Design review: a two-helix minibinder against ribonuclease H

The site on this ribonuclease H, an enzyme that cuts the RNA strand of RNA-DNA hybrids, poses a mixed chemical problem. One part is a greasy helical ridge, with target residues L100, P101, I104 and A105 beside the more polar T97. Next to it lie strand and loop segments, G131 to L137, whose exposed backbone wants hydrogen-bonding partners. Target charges are few, chiefly E127 and K106. A binder therefore has to fill the greasy part closely and still satisfy the polar edge.

Target, ribonuclease H from Paracoccaceae: MNKAMTAALPPVPTCIVIYTGSSCQTQSEVGGHAAILCRYIDGELAKRMDRTGGDAQTTNNRMDMVAVIEGLKQIKLDEALPIFIVCGAQIIVRGMTEWLPGWIAKGWCNGKGEKIGNVDLWQEIIELCNGLNVTFLHASGHSGGPLQEEAHRLAVKARGQRKTRNVKFIKGEPA

Starting binder, 81 residues: MSKEEEDRNVKLLMRILRQFIRNAKFARKNINDPYLLKVFMEEFSNFFKAVGRSFKGSKFIDEYLEVLEEYLELLEEFEES

Modelled complex:
Amino acid sequence: MNKAMTAALPPVPTCIVIYTGSSCQTQSEVGGHAAILCRYIDGELAKRMDRTGGDAQTTNNRMDMVAVIEGLKQIKLDEALPIFIVCGAQIIVRGMTEWLPGWIAKGWCNGKGEKIGNVDLWQEIIELCNGLNVTFLHASGHSGGPLQEEAHRLAVKARGQRKTRNVKFIKGEPA
Amino acid sequence: MSKEEEDRNVKLLMRILRQFIRNAKFARKNINDPYLLKVFMEEFSNFFKAVGRSFKGSKFIDEYLEVLEEYLELLEEFEES
């Protein structure tokens, strides 16, 4: 029954895991994003911080990427711990691990020569990852679980915010 | 696309690739979960191959080949476990 509890364990005993979630109402374009940052020491959760925000006009893909960006912004520049980013959207994992080289080599164009969307956000993720040990994981399969589901719920709640914010701090209490 | 632009793009790709190989070396030494290690190595393999396809005819091919040597060493170590 509880094979899903494997997804609650950190990938390595001492690391940072960032669970990301997004929501966007297609017709209104109102969106929300969330990142839940968890520092694990020796297999146990030592600290948790939640970041949420809204956007009055956006898309699901942009909110997925903003969640990653807002989580990474909380990481100190010389962080030595491995960082695992759990994404609900496979497009982010595939973008960062499979498509990025072709995009960069072709000046941020796809195989048809068309400029890809969200170049600004892709570039920001690249720069925030510079010098860090970051791994992108898709939430399905081995990596999701209750915190990924909670990140989505926080993103849904955050889309009620009517002004665009770069960062909204919600202080997380240690569990 | 200008030649300066192409050079900047290749330098960016090489910076990212070098970081990826450092992360892969960490993963090989420290990730005990065989499933996660396999996922990581597949992601790295996909990225590395994509860089190779993007370097066709590039003057930076020698730099890419240096990293390829590190990758092959890492693959050899991974298969031994």
């Amino acid at each position: 029954m509880n094979k899903a509890m494997t997804a609650a364990l950190p990938p390595v005993p001492t690391c940072i895991v960032i669970y990301t979630g997004s929501s966007c109402q297609t017709q209104s374009e109102v969106g929300g994003h969330a990142a839940i940052l968890c520092r694990y020491i020796d297999g146990e959760l030592a600290k948790r911080m939640d970041r949420t925000g809204g956007d009055a006009q956006t898309t699901n893909n942009r909110m997925d990427m903003v969640a990653v960006i807002e989580g990474l912004k909380q990481i100190k520049l010389d962080e030595a711990l491995p960082i695992f980013i759990v994404c609900g959207a496979q497009i982010i994992v595939r973008g960062m691990t499979e498509w990025l080289p072709g995009w960069i080599a072709k000046g941020w164009c796809n195989g048809k020569g068309e400029k890809i969307g969200n170049v600004d956000l892709w570039q920001e993720i690249i720069e925030l990852c510079n010098g860090l040990n970051v791994t992108f994981l898709h939430a399905s399969g081995h990596s999701g679980g209750p915190l990924q589901e909670e990140a989505h719920r926080l993103a849904v709640k955050a889309r009620g915010q009517r002004k665009t914010r770069n960062v909204k701090f919600i202080k997380g209490e240690p569990a | 696309m200008s030649k300066e632009e192409e050079d900047r793009n290749v330098k960016l790709l090489m910076r990212i690739l070098r970081q990826f190989i450092r992360n892969a070396k960490f993963a090989r030494k420290n990730i005990n979960d065989p499933y996660l290690l396999k996922v990581f190595m597949e992601e790295f393999s996909n990225f590395f191959k994509a860089v190779g396809r993007s370097f066709k005819g590039s003057k930076f091919i020698d730099e890419y080949l240096e990293v390829l040597e590190e990758y092959l060493e890492l693959l050899e170590e991974f298969e031994e476990s």

Structures and outcomes alike are computed, not measured: each effect comes from comparing how a structure prediction model rates the interfaces. In the starting model, binder helix 1 runs along the polar edge and reaches I104, while helix 2 lies over T97 and P101. This is the first working design, and each mutant is compared with the working design of its moment.

1. The first substitution is F47->L, in helix 2. Relative to the working design, predicted binding deteriorates, so F47 stays. Binder F47 touches target T97, L100 and P101, and its backbone hydrogen-bonds with the backbone of T97. L47 keeps only P101, although binder L13 gains A105. Leucine is smaller and not aromatic, which probably leaves the ridge less well covered.

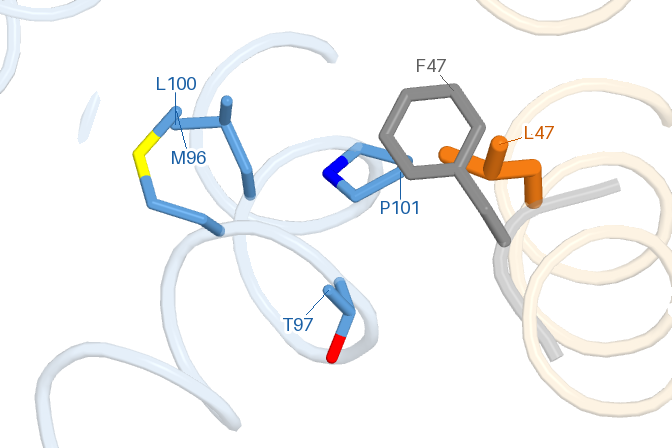
Binder F47->L beside target M96, T97, L100 and P101, with the old side chain gray, the new one orange and the target blue. Here and below, any dashes link polar atoms that lie close in one sampled model; only those that persist from model to model count as bonds in the text.

2. Following R15->Q + Y35->F, the target is predicted to be bound far worse than by the working design, and neither substitution is kept. Helix 1 residue R15 forms a salt bridge with target E127 and rests on N130; Q15 retains only a hydrogen bond to N130. Helix 2 residue Y35 loses its contact with target H142, and the F47 backbone bond to T97 disappears too. Losing the positive charge opposite E127 is a likely cause, but the pair was not separated.

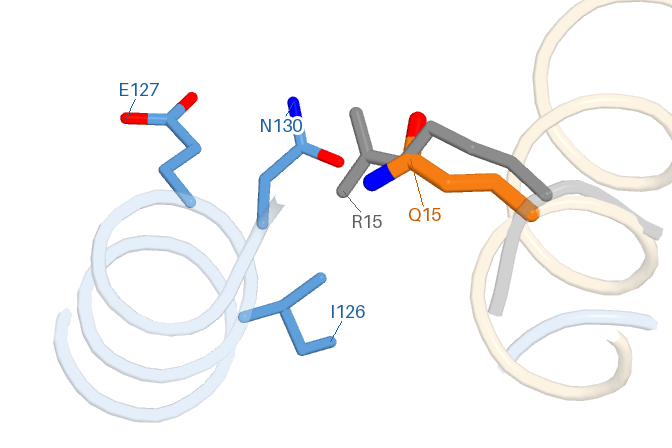
Binder R15->Q near target I126, E127 and N130.

3. Grafting F26->Y onto the working design leaves its predicted grip about the same, and F26 is retained. This helix 1 side chain lies against target P82. Y26 does likewise and adds V12. Both rings are aromatic and similar in size, which may be why the exchange costs nothing and gains nothing.

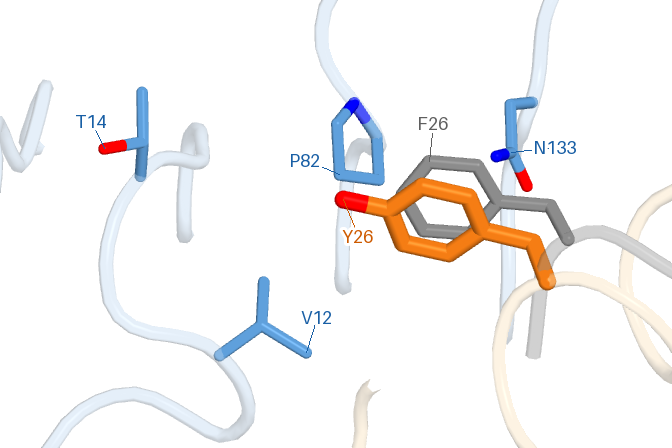
Binder F26->Y with target V12, T14, P82 and N133.

4. The F26->N mutant is a drop: it is predicted to bind the target worse. At the same helix 1 position, asparagine gives up the contact with target P82 and makes only a marginal approach to N133. A short polar side chain is presumably a poor replacement for a broad ring against proline. F26 remains.

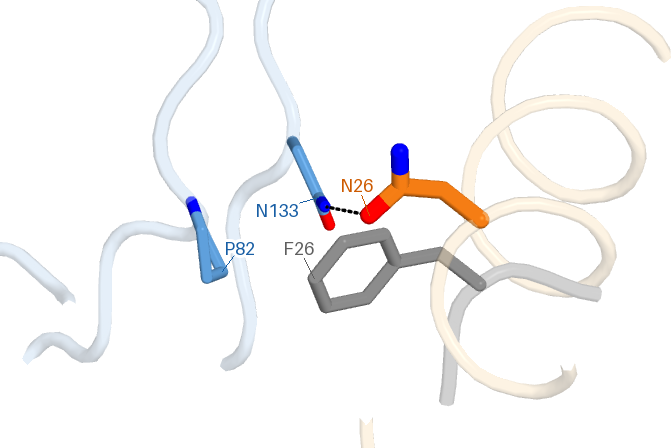
Binder F26->N with target P82 and N133.

5. In the N30->Q mutant, the predicted bond with the target is weaker than in the working design, so N30 stays. Near the end of helix 1, N30 has only a faint contact with target V12, and Q30 makes a fuller one. Elsewhere, binder Q19 leaves target G131 and L36 leaves P11. The longer side chain may disturb its surroundings, making the local gain a poor trade.

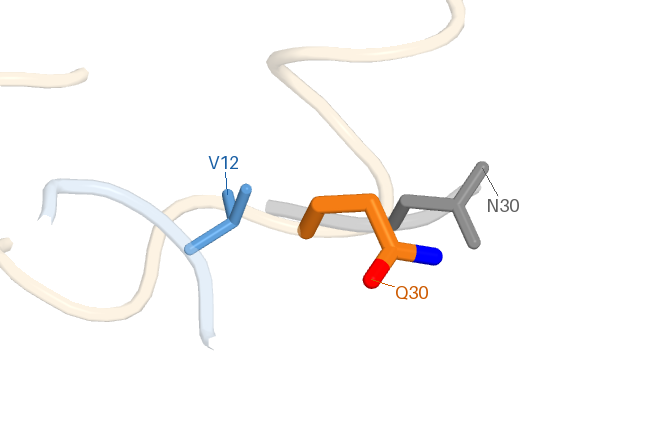
Binder N30->Q with target V12.

6. For L12->V + F47->W, predicted binding deteriorates relative to the working design, and both substitutions are dropped. In helix 1, V12 still touches target I104, as L12 did. In helix 2, W47 keeps L100 and P101 and its side chain hydrogen-bonds to the backbone of M96, but the contact with T97 and the F47 backbone bond there are gone. Tryptophan may be too bulky here, though the smaller V12 could also contribute.

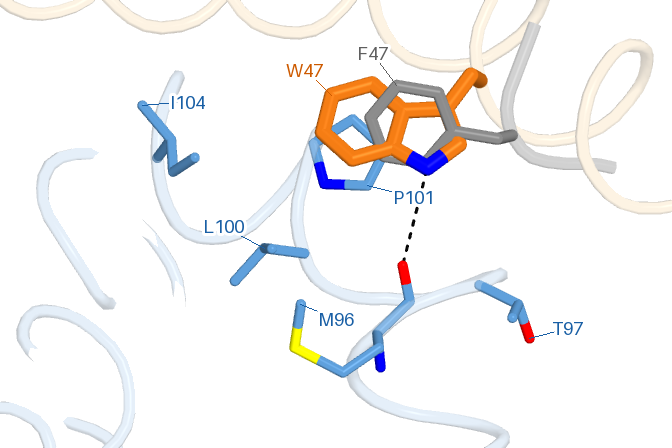
Binder F47->W, from the paired mutant, among target M96, T97, L100, P101 and I104.

7. Following V51->L, the target is predicted to be bound worse than by the working design, so V51 is kept. Both side chains lie on target P101 from helix 2. Binder N46 gains a contact with target E98, while F47 loses L100. The extra bulk of leucine may fit less well, but the contacts alone do not settle the matter.

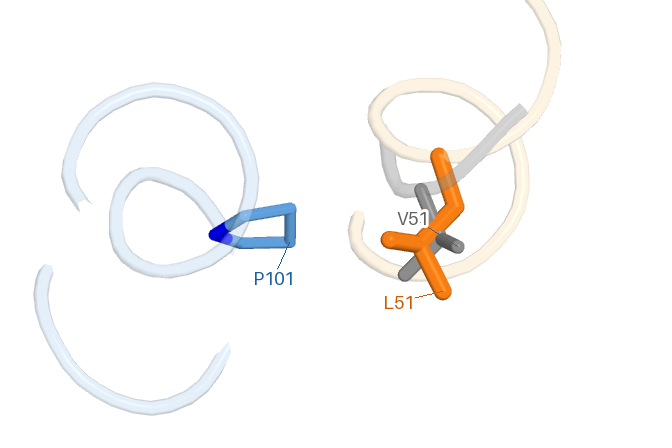
Binder V51->L against target P101.

8. Grafting L13->V onto the working design improves its predicted grip on the target, and V13 is carried forward. L13, in helix 1, touches target P101 and I104; V13 itself keeps only P101. The gains lie elsewhere: binder S54 now touches P101 and its side chain hydrogen-bonds to the backbone of G102, while F55 reaches A105. Contacts from M1 to K106, Q19 to G131 and F47 to L100 are lost. The smaller valine may make room for the end of helix 2 to settle closer.

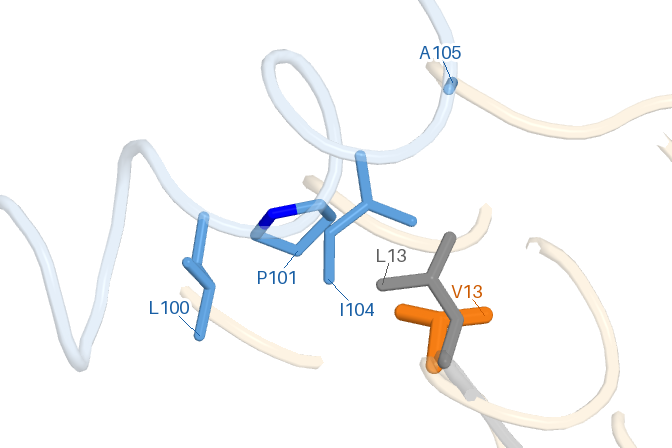
Binder L13->V beside target L100, P101, I104 and A105.

9. The A27->N + E43->Q mutant is a keeper, predicted to bind the target better; both substitutions join V13 in the working design. In helix 1, A27 has no steady target contact, whereas N27 hydrogen-bonds to target N133. In helix 2, Q43 stays on T97 as E43 did, and its side chain adds a hydrogen bond to the backbone of F136. Binder M1 regains K106, and Q19 regains G131 with a hydrogen bond to its backbone. Neutral polar groups seem to suit this edge, but the two were never tested apart, so neither earns the credit alone.

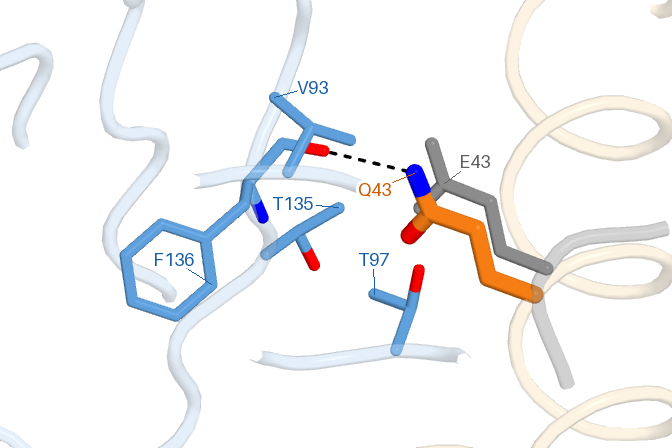
Binder E43->Q, from the paired mutant, near target V93, T97, T135 and F136.

10. In the F47->V mutant, the predicted bond with the target is weaker than in the working design, and F47 stays. Valine keeps T97 but loses target L100, P101 and the backbone bond to T97. Binder V13 gains I104, while S54 lets go of P101. As with leucine, a smaller side chain without a ring probably covers too little here.

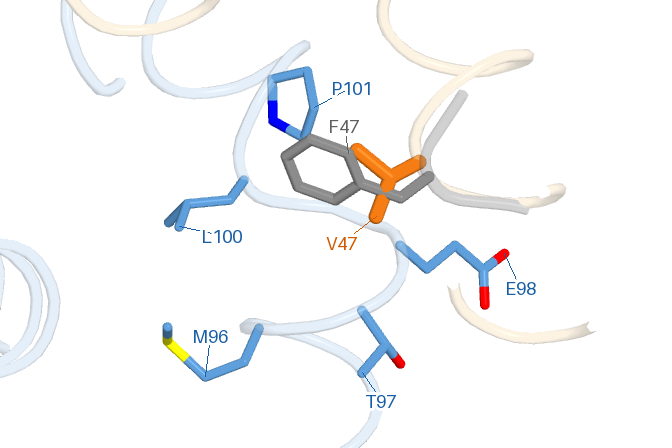
Binder F47->V among target M96, T97, E98, L100 and P101.

11. With F44->H + G52->E, predicted binding deteriorates relative to the working design, and both helix 2 substitutions are rejected. Neither position has a steady target contact before or after. The changes are indirect: binder V13 swaps P101 for I104, I16 loses I126, and L36 loses L137. Greater polarity at 44 or the new charge at 52 may disturb the binder itself, but the contacts cannot say which matters.

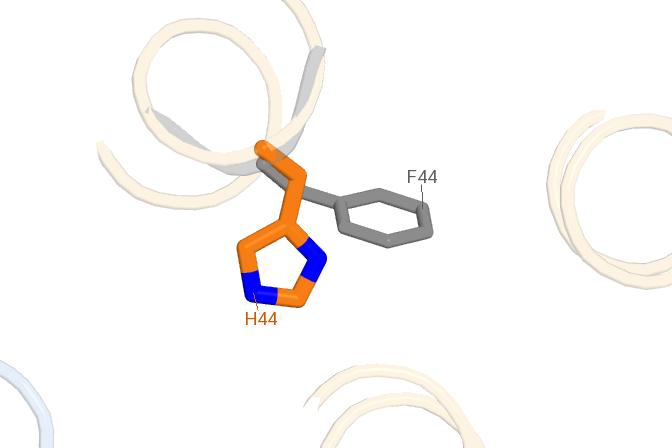
Binder F44->H, from the paired mutant, with no target residue close enough to draw.

12. Following I31->V, the target is predicted to be bound about as well as by the working design, so I31 is retained. From the loop between the helices, I31 covers target V12 and F84; V31 has only slight contact with P11 and V12. Meanwhile binder F20 gains T97, N23 moves its hydrogen bond from the backbone of L132 to that of V134, N27 trades N133 for T135, and Q19 loses its bond to the G131 backbone. These gains may offset the shorter side chain's reduced reach.

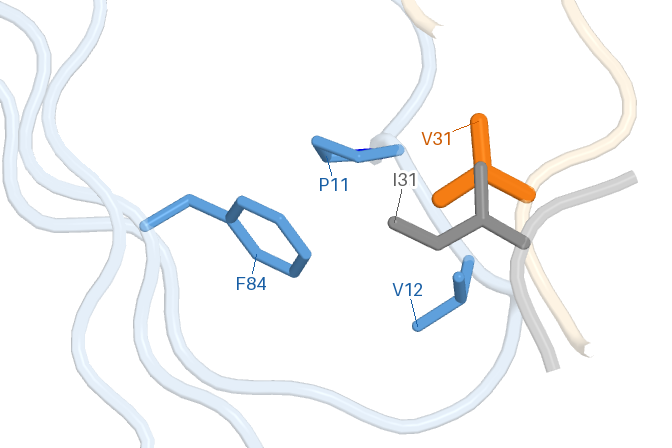
Binder I31->V near target P11, V12 and F84.

13. Grafting E6->K onto the working design leaves its predicted grip essentially unchanged, and E6 stays. This helix 1 position has no steady target contact with either residue. Reversing the charge appears to matter little where nothing on the target is near enough to feel it.

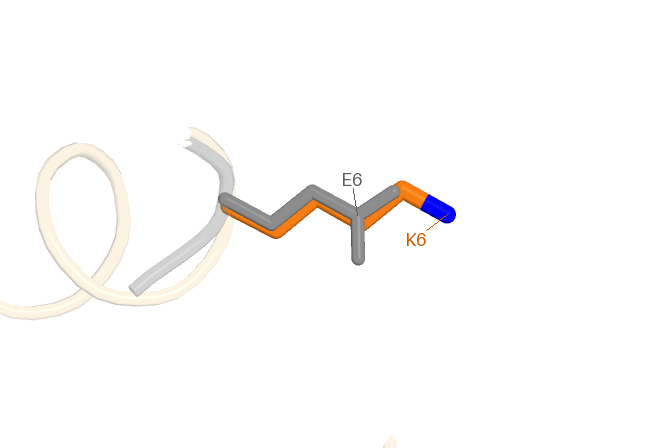
Binder E6->K, with no target residue close enough to draw.

14. The N27->H mutant brings no clear gain or loss in predicted binding, and N27 is kept. Histidine holds the hydrogen bond to target N133, adds one to T135 and touches F84. Against that, binder Q19 and N23 lose their bonds to the backbones of G131 and L132, and L36 leaves F84. New and lost contacts plausibly cancel.

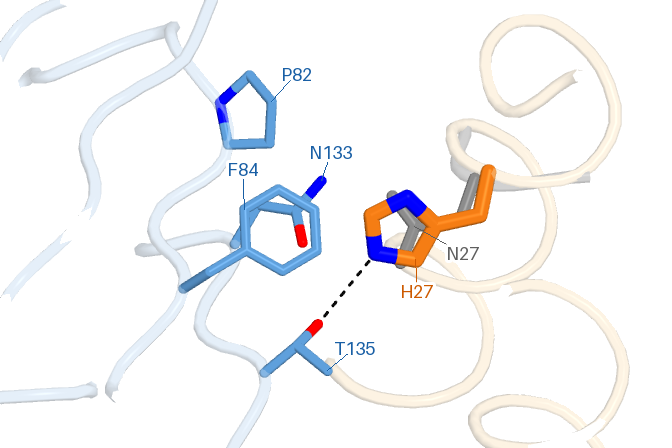
Binder N27->H with target P82, F84, N133 and T135.

15. In the F26->Q mutant, the predicted bond with the target is about as strong as in the working design, so F26 stays. Q26 gives up P82 but hydrogen-bonds to target N133 and to the backbone of A80. Longer than asparagine, glutamine may reach enough polar partners to make up for the lost ring.

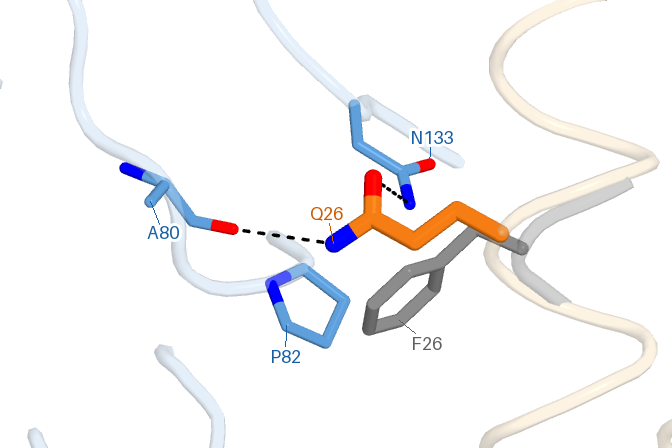
Binder F26->Q with target A80, P82 and N133.

16. For N30->H, predicted binding holds about level with the working design, and N30 is retained. The faint contact with target V12 vanishes and nothing replaces it. So slight a contact probably contributed little.

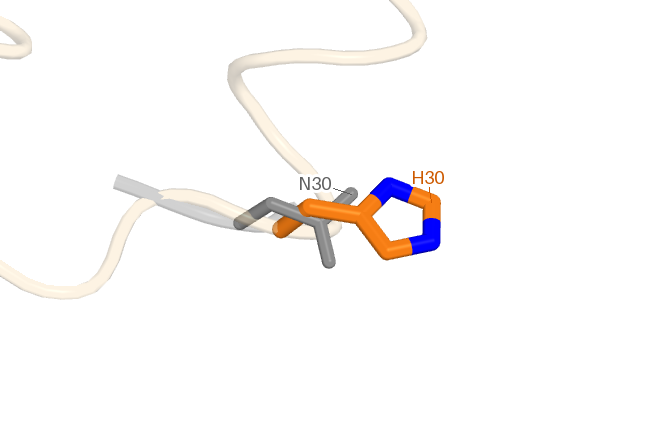
Binder N30->H, with no target residue close enough to draw.

17. Following I31->V + Y35->E, the target is predicted to be bound about as well as by the working design; neither substitution is adopted. V31 again has only slight contact with P11 and V12, and position 35 touches nothing steadily as tyrosine or glutamate. Binder F20 gains T97 and F26 gains V12, while M1 loses K106 and Q19 its bond to the G131 backbone. N23 again shifts from the L132 backbone to that of V134. A charge at 35 is apparently tolerated where it meets no target residue.

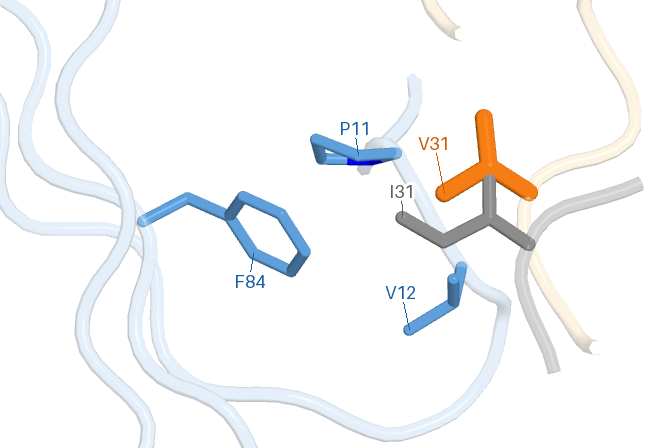
Binder I31->V, from the mutant with Y35->E, near target P11, V12 and F84.

18. Grafting I21->L + I31->V onto the working design leaves its predicted grip about the same, and neither is carried forward. Helix 1 position 21 has no steady target contact as isoleucine or leucine, two greasy residues of like size. The other shifts match those of I31->V alone, so I21->L adds nothing visible.

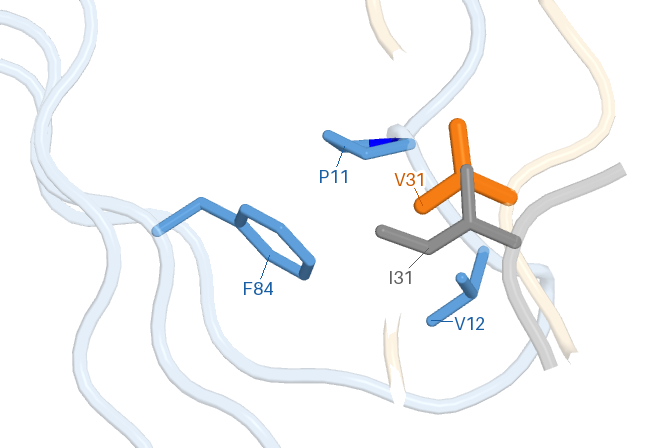
Binder I31->V, from the mutant with I21->L, near target P11, V12 and F84.

The best design overall is the working design carrying L13->V, A27->N and E43->Q. It is predicted to bind far better than the start, with a confidently modelled interface, though real binding remains unknown.

Final binder: MSKEEEDRNVKLVMRILRQFIRNAKFNRKNINDPYLLKVFMEQFSNFFKAVGRSFKGSKFIDEYLEVLEEYLELLEEFEES

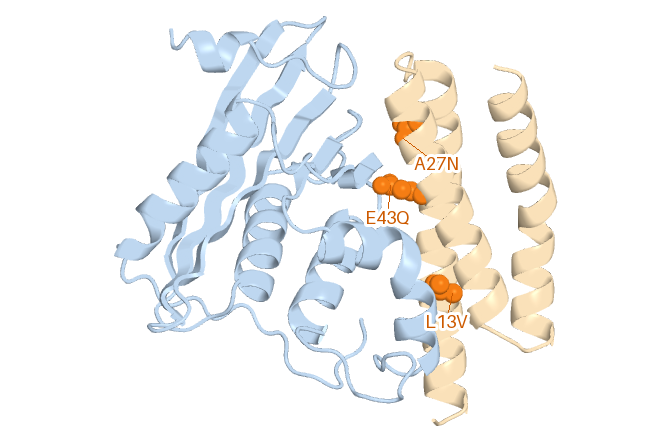
The whole final complex, target pale blue and binder pale orange, with the side chains that differ from the start as orange spheres.

What this target wants, as far as the predictions go, is a close greasy fit on the ridge and neutral polar side chains along the strand edge. Binder position 47 favors phenylalanine over target T97, L100 and P101: leucine and valine fare worse, as does tryptophan, though that came paired with L12->V. Valine is favored over leucine at 13 and 51, near P101. Position 15 appears to need a positive charge opposite E127, with the caution that its loss was tested only alongside Y35->F. Asparagine at 27 and glutamine at 43 are favored as a pair, and histidine also serves at 27. Position 26 accepts phenylalanine, tyrosine or glutamine, but asparagine is best avoided. Position 31 accepts isoleucine or valine, while 30 tolerates histidine better than glutamine. Q19 and N23 offer useful bonds to the target backbone, but neutral mutants that shift them suggest some slack. Finally, a position without target contact is not automatically free: E6->K is harmless, yet F44->H + G52->E is predicted to weaken binding.